The target is Ybl77, from Enterobacteriaceae.

Target sequence: MKKVFTQEEREKIKRQVVELVRQSGRETLRQLEAKTGATRYLLSVLARELVASGDVYNSGYGLFPSEQARKDWQNARKKTIKGKGEKTGCG

Starting minibinder sequence: SEEEREEANFRVISKSAAKARSIVLKLVAKNESPKKRLKALMRLQDLEDMGDNGAVDMSFEKVMKKMESMLKDIIKLLQ

The predicted pose of the binder on its target:
């Protein structure tokens, strides 16, 4: 194993993740990899820790700064995807 | 090692997402409905995000199966 992130480096990356998620409103691990330089593996580990501590909120579609932000995004997405209207052809 | 396995899994996920994107874009180009095309592209974005973030909560196998299911649904929409 060539590089092991120290606990200090891990905590710095966690703080960066929270800040980025709060600034943008939604981040994916791919976006975070580009912005932090951490590997996707490390970011997945740290994201799980941040979700467990309640600092960010996960759906399968990204990390969010609050439960409300996640719900708002999901609702807007469902509306757009569902947009063909389920109750067409009245009578 | 475990870390190497997980990094390889992310590589496989990324390749699967890229292949899904290629398939969907070809089908979108053939579809005459602007609404279906937009819906498919949005669902493709959701598939790609699932590949990026699913591993936070799900095993590699579950992520792959979910992405496959999402791709099948997109293909069905565009047929």
């Amino acid at each position: 194993m060539k590089k092991v992130f120290t606990q200090e480096e891990r905590e710095k990356i966690k703080r960066q993740v929270v800040e980025l998620v709060r600034q943008s409103g939604r981040e994916t691990l791919r976006q975070l990899e580009a912005k932090t330089g951490a590997t996707r593996y490390l970011l997945s580990v740290l994201a799980r820790e941040l979700v467990a501590s309640g600092d960010v909120y996960n759906s399968g579609y990204g990390l969010f700064p609050s439960e409300q932000a996640r719900k708002d995004w999901q609702n807007a997405r469902k509306k757009t995807i569902k947009g063909k209207g389920e109750k067409t052809g009245c009578g | 090692s475990e870390e190497e396995r997980e990094e390889a899994n992310f590589r496989v996920i990324s390749k699967s997402a890229a292949k899904a994107r290629s398939i969907v874009l070809k089908l979108v180009a053939k579809n005459e409905s602007p609404k279906k095309r937009l819906k498919a592209l949005m669902r493709l974005q959701d598939l790609e995000d699932m590949g990026d973030n699913g591993a936070v909560d799900m095993s590699f196998e579950k992520v792959m199966k979910k992405m496959e299911s999402m791709l099948k649904d997109i293909i069905k929409l565009l047929q």

All structures and binding effects described here are computed predictions, not measurements.

Does the Glu7Asp/Asp46Ala mutant of the binder gain or lose affinity compared with its parent, the starting design?

Prediction: It loses affinity. On binder helix 2, Ala46 still touches target Tyr61 but cannot form the aspartate's salt bridge to target Arg77. Position 7, on helix 1, gives up only a faint contact, so the missing bridge is the likelier cause.

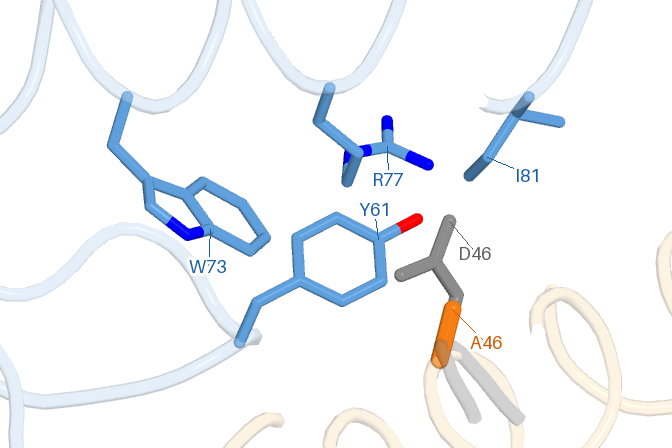
Asp46Ala near target Tyr61 and Arg77, with the old side chain gray, the new one orange and target residues blue. Dashes in these pictures mark polar contacts in a single prediction; only those that persist from model to model count as bonds in the text.

Might the Glu3Lys mutant be expected to bind more poorly than the parent?

Prediction: No; it should bind better, and it becomes the parent. Either residue on helix 1 rests against target Tyr41. Elsewhere, binder Asp52 gains hydrogen bonds to the backbone of target Leu29 and Arg30, so the benefit may be indirect.

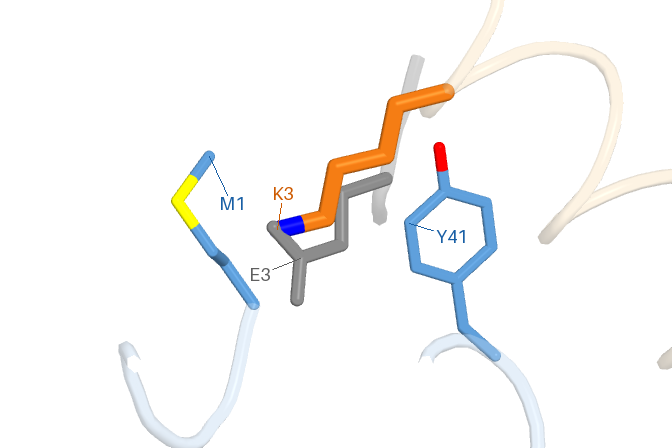
Glu3Lys with target Met1 and Tyr41.

What binding outcome is expected for Lys3Tyr/Asp46Val relative to the parent?

Prediction: Binding is likely much impaired. Tyr3 leaves target Tyr41 for target Lys2 and Thr39, while Val46 keeps target Tyr61 but loses the bridge to target Arg77. Binder Glu6, Met42 and Asp52 also lose polar contacts, suggesting a wider disturbance.

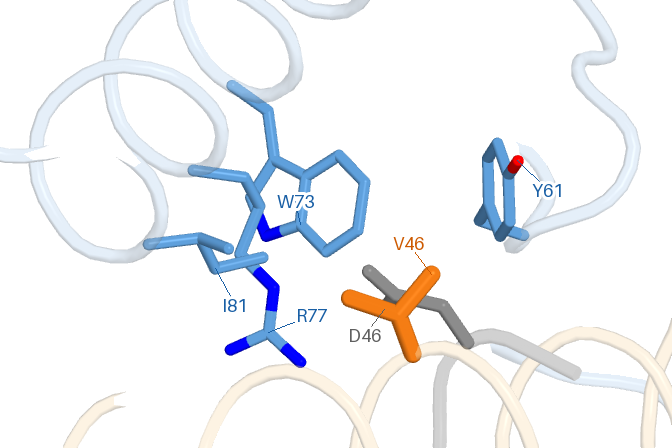
Asp46Val with target Tyr61, Trp73 and Arg77.

Does Met42Tyr raise or lower affinity compared with the parent?

Prediction: It lowers affinity. Met42, on helix 2, lies against target Arg77, Thr80 and Ile81. Tyrosine preserves the backbone hydrogen bond to Arg77 but packs only against Thr80. A flexible methionine probably follows this surface better than a rigid ring.

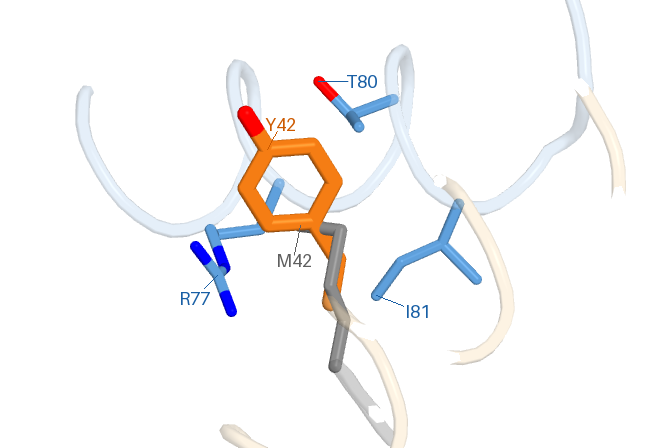
Met42Tyr beside target Arg77, Thr80 and Ile81.

Might Met42Glu/Asp46Gln/Val56Tyr be expected to weaken binding?

Prediction: Yes, far poorer binding is expected. In the parent, Met42 and Asp46 engage target Arg77, and Val56, also on helix 2, meets target Ala47, Arg48 and Asn58. The mutant cannot be placed reliably on the target, so its contacts cannot tell us which substitution matters most.

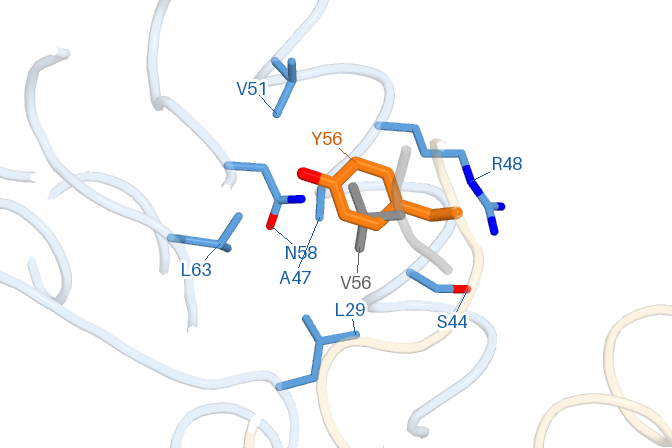
Val56Tyr, overlaid on the parent's pose, near target Ala47, Arg48 and Asn58.

How is Glu6Tyr/Arg43Lys expected to bind relative to the parent?

Prediction: Binding is likely improved, and both substitutions carry forward. On helix 1, Glu6 touches target Tyr41 and forms a salt bridge with target Arg48. Tyr6 trades that bridge for broader packing across target Arg40, Tyr41 and Ser44. Position 43, on helix 2, touches target Ile81 either way. The ring is a plausible source of the gain, although the two changes are not separated.

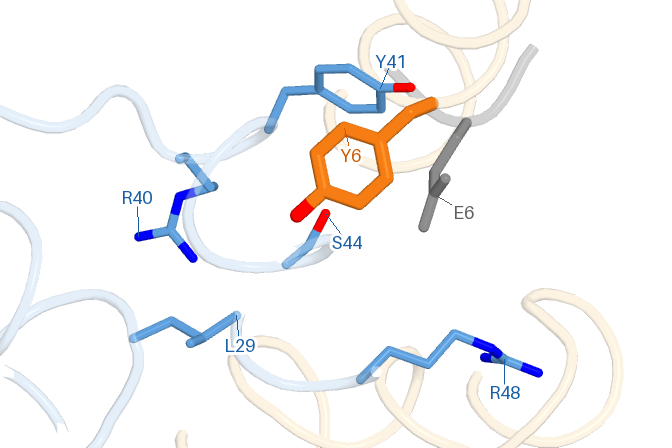
Glu6Tyr with target Arg40, Tyr41, Ser44 and Arg48.

Does the Met42Gln/Met50Ala mutant gain or lose affinity?

Prediction: It loses affinity relative to the parent. Gln42 gives up target Thr80 and the backbone hydrogen bond to target Arg77. Further along helix 2, the short Ala50 reaches target Tyr61 but no longer target Gly60. Reduced packing at either site could be responsible.

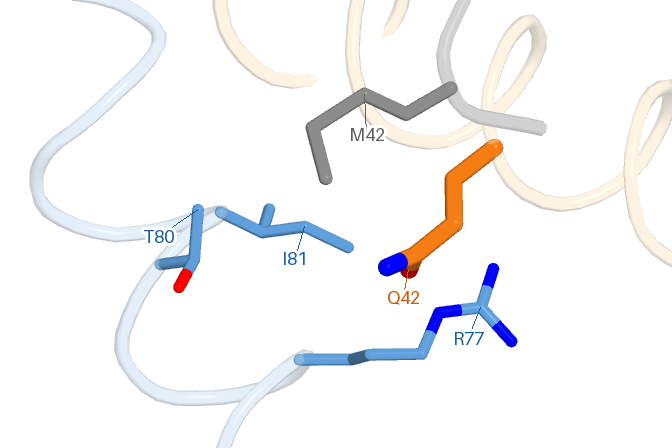
Met42Gln beside target Arg77, Thr80 and Ile81.

Might the Met50Gln mutant bind more poorly than the parent?

Prediction: No; binding should be similar, and the parent stays. Gln50 remains against target Gly60, and their backbones now share a hydrogen bond. This may offset the contact that binder positions 50 and 70 both lose with target Tyr61.

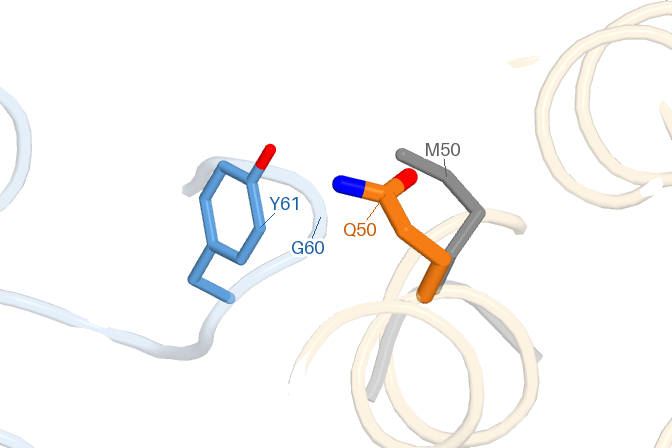
Met50Gln with target Gly60 and Tyr61.

What is the expected binding outcome of Leu38Met/Ala55Leu/Asp57Ile?

Prediction: Binding is likely improved, and this mutant becomes the parent. All three sites lie on helix 2. Met38 brushes target Lys84, where leucine has no lasting contact. Position 55 goes from grazing target Arg48 to forming a backbone hydrogen bond with it. Ile57 exchanges a hydrogen bond to target Asn58 for packing along the target loop from Asn58 to Gly60. No single substitution can be credited.

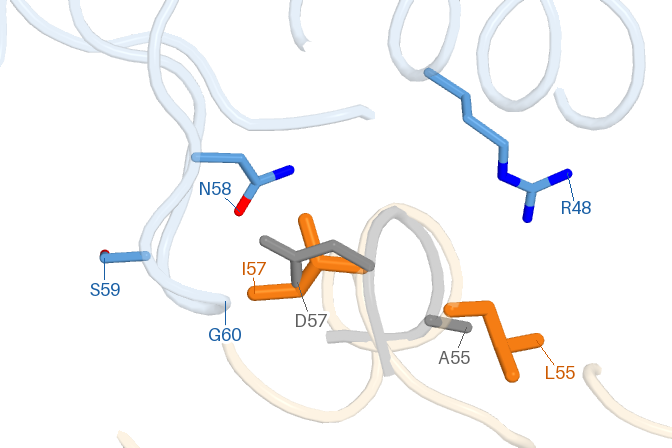
Asp57Ile and Ala55Leu with target Arg48, Asn58, Ser59 and Gly60.

Does Tyr6Arg raise or lower affinity compared with the parent?

Prediction: It lowers affinity. Arg6 keeps target Tyr41 but loses target Arg40 and Ser44, and it puts a positive charge near target Arg48. Lost packing and repulsion probably outweigh binder Phe10's new contacts with target Leu29 and Ser44.

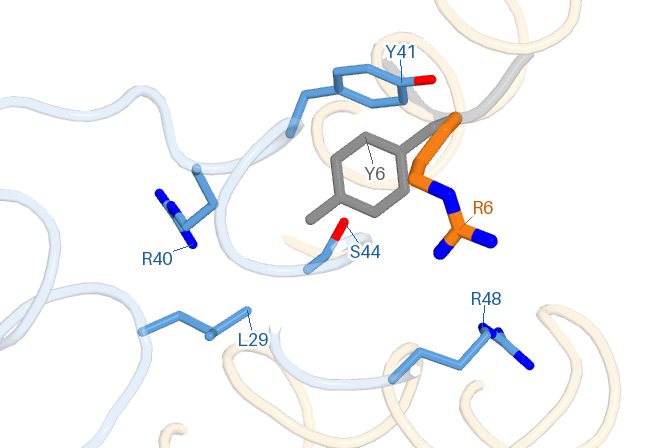
Tyr6Arg with target Arg40, Tyr41, Ser44 and Arg48.

Might the Asp52Thr mutant be expected to bind more poorly?

Prediction: Yes, much poorer binding is expected. Asp52, on helix 2, hydrogen-bonds to target Thr28 and the backbone of target Leu29 and Arg30, and forms a salt bridge with target Arg40. A carboxylate suits such a cluster of donors and positive charge. Threonine still touches Leu29 and Arg30 but makes none of these polar links, which probably explains the drop.

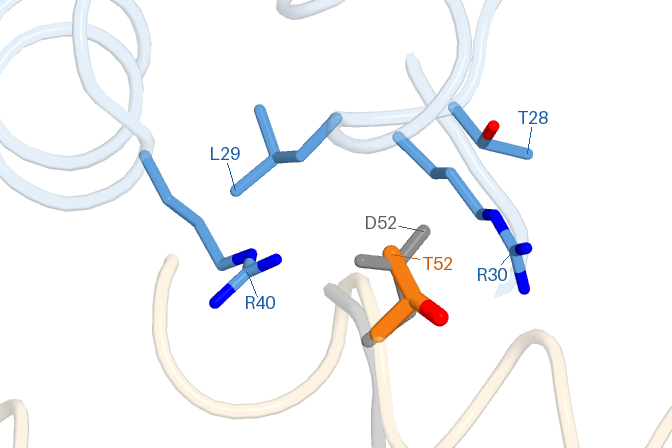
Asp52Thr among target Thr28, Leu29, Arg30 and Arg40.

How is Tyr6Gln expected to bind relative to the parent?

Prediction: Binding is likely impaired. Like arginine, glutamine retains target Tyr41 but not target Arg40 or Ser44. Since it is neutral, repulsion cannot explain both results, and the ring's broad packing appears to matter in itself.

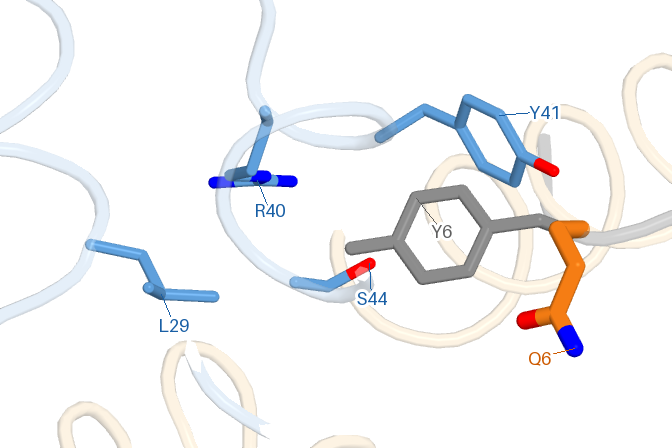
Tyr6Gln with target Arg40, Tyr41 and Ser44.

Does the Glu7Thr/Gly54Arg/Ile57Leu mutant gain or lose affinity?

Prediction: It loses a great deal of affinity. Position 7 has no stable target contact before or after. On helix 2, Gly54 only skims target Gly60, whereas Arg54 presses against it and hydrogen-bonds to the backbone of target Ser59. Meanwhile, binder Leu57 and Met50 lose Gly60, binder Val56 loses target Asn58, and binder Asp52 loses its bond to target Thr28. The bulky arginine may unsettle the fit against this loop, but it is not tested alone.

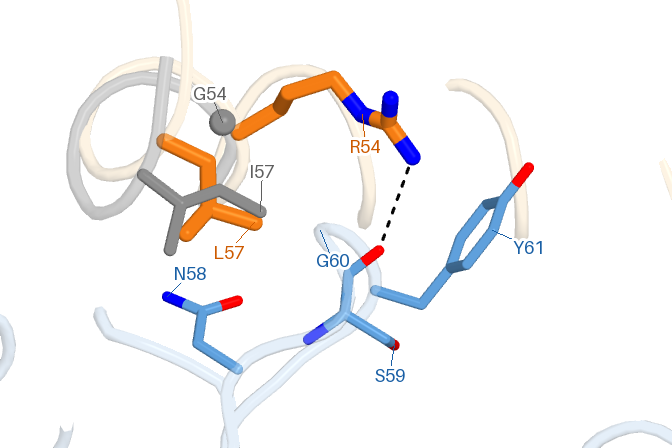
Ile57Leu and Gly54Arg along target Asn58, Ser59, Gly60 and Tyr61.

Might Met42Gln/Asp52Tyr be expected to weaken binding?

Prediction: Yes, poorer binding is expected. Gln42 keeps only its packing against target Arg77. Tyr52 loses the aspartate's polar network, though it lies against target Leu29, Arg30 and Arg40 and hydrogen-bonds to target Glu33. These contacts may explain why the loss is milder than with Asp52Thr.

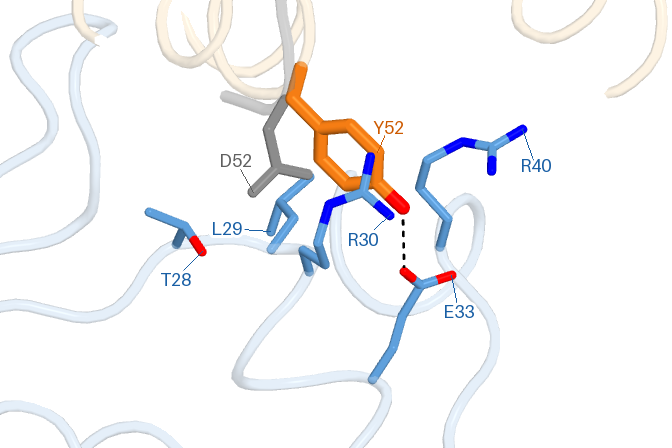
Asp52Tyr with target Leu29, Arg30, Glu33 and Arg40.

What binding outcome is expected for Glu7Tyr?

Prediction: Binding is likely comparable to that of the parent, which is retained. Unlike the glutamate, Tyr7 settles against target Tyr41 and hydrogen-bonds to its backbone. The contacts do not explain why this brings no clear gain.

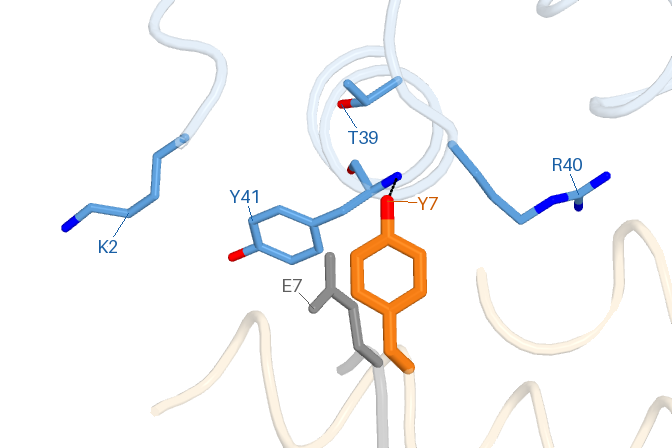
Glu7Tyr near target Thr39, Arg40 and Tyr41.

Does the Lys39Arg/Asp46Gly/Asp52Tyr mutant gain or lose affinity?

Prediction: It loses affinity relative to the parent. On helix 2, Arg39 keeps the lysine's contact with target Ile81 and adds hydrogen bonds to the backbone of target Ile81 and Lys82. However, Gly46 forfeits the bridge to target Arg77, and Tyr52 again swaps the aspartate's network for a bond to target Glu33. Removing both carboxylates probably costs more than the new bonds return.

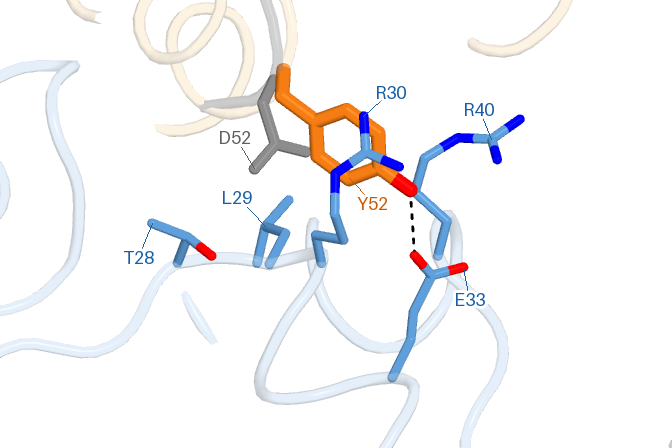
Asp52Tyr among target Thr28, Leu29, Arg30, Glu33 and Arg40.

Might the Asp52Leu mutant bind more poorly than the parent?

Prediction: Yes, far poorer binding is expected. Leucine branches like aspartate but is nonpolar, and it touches only target Arg30, with no hydrogen bonds or salt bridge. Together with Asp52Thr, this suggests that the site depends on polar chemistry more than on filling space.

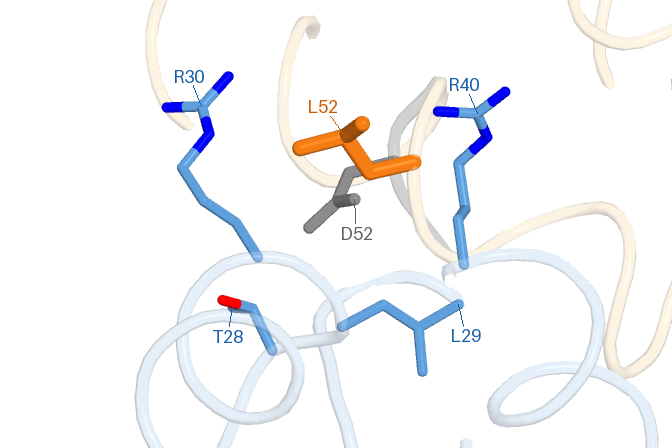
Asp52Leu with target Thr28, Leu29, Arg30 and Arg40.

How is Ile57Asp expected to bind relative to the parent?

Prediction: Binding is likely comparable, and Ile57 is kept. Aspartate regains its hydrogen bond to target Asn58 but gives up target Ser59 and Gly60, while binder Asp52 loses its bond to target Thr28. This reversal suggests that the earlier gain with Ile57 owes more to Leu38Met, Ala55Leu or both.

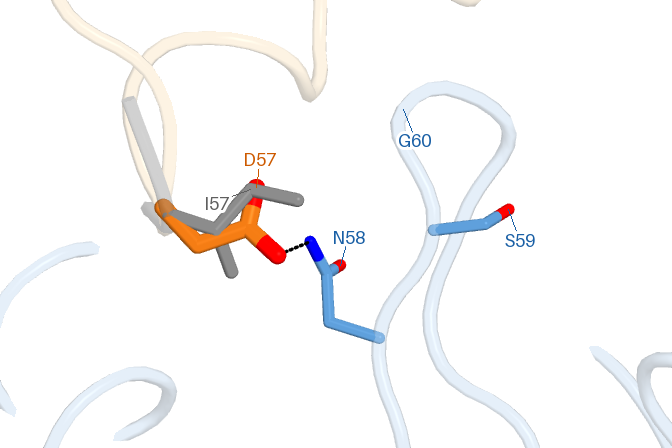
Ile57Asp beside target Asn58, Ser59 and Gly60.

The best design overall carries Glu3Lys, Glu6Tyr, Leu38Met, Arg43Lys, Ala55Leu and Asp57Ile, and is predicted to bind far better than the starting design.

Final sequence: SEKERYEANFRVISKSAAKARSIVLKLVAKNESPKKRMKALMKLQDLEDMGDNGLVIMSFEKVMKKMESMLKDIIKLLQ

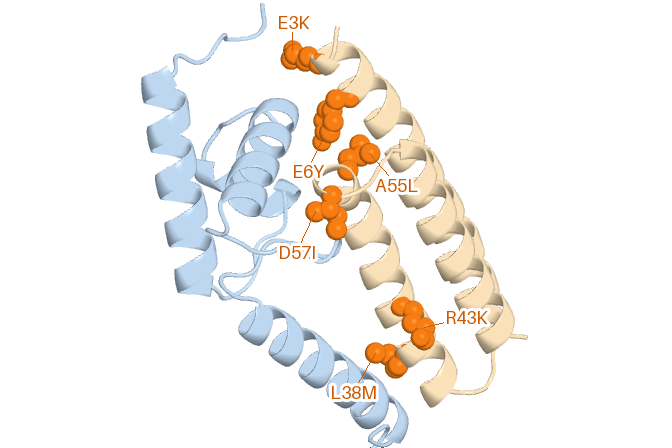
The final complex, with the target pale blue, the binder pale orange and side chains that differ from the start as orange spheres.

Against Ybl77, the predictions favor a binder whose helix 2 presents acidic side chains to the target's arginines. The clearest case is binder Asp52, which links target Arg40 with the target stretch from Thr28 to Arg30. Binder Asp46, opposite target Arg77, also appears worth keeping, although it is only ever replaced alongside other changes. For packing, the predictions favor a flexible methionine at binder position 42, against target Arg77, Thr80 and Ile81, and a tyrosine at position 6, across target Arg40, Tyr41 and Ser44.

Elsewhere on the binder, they prefer lysine to glutamate at position 3 and support keeping Met38 and Leu55 together. Positions 7, 50 and 57 tolerate tyrosine, glutamine and aspartate, respectively. The predictions argue against removing either key aspartate, putting tyrosine at position 42, placing arginine or glutamine at position 6 and, less certainly, adding bulk at Gly54.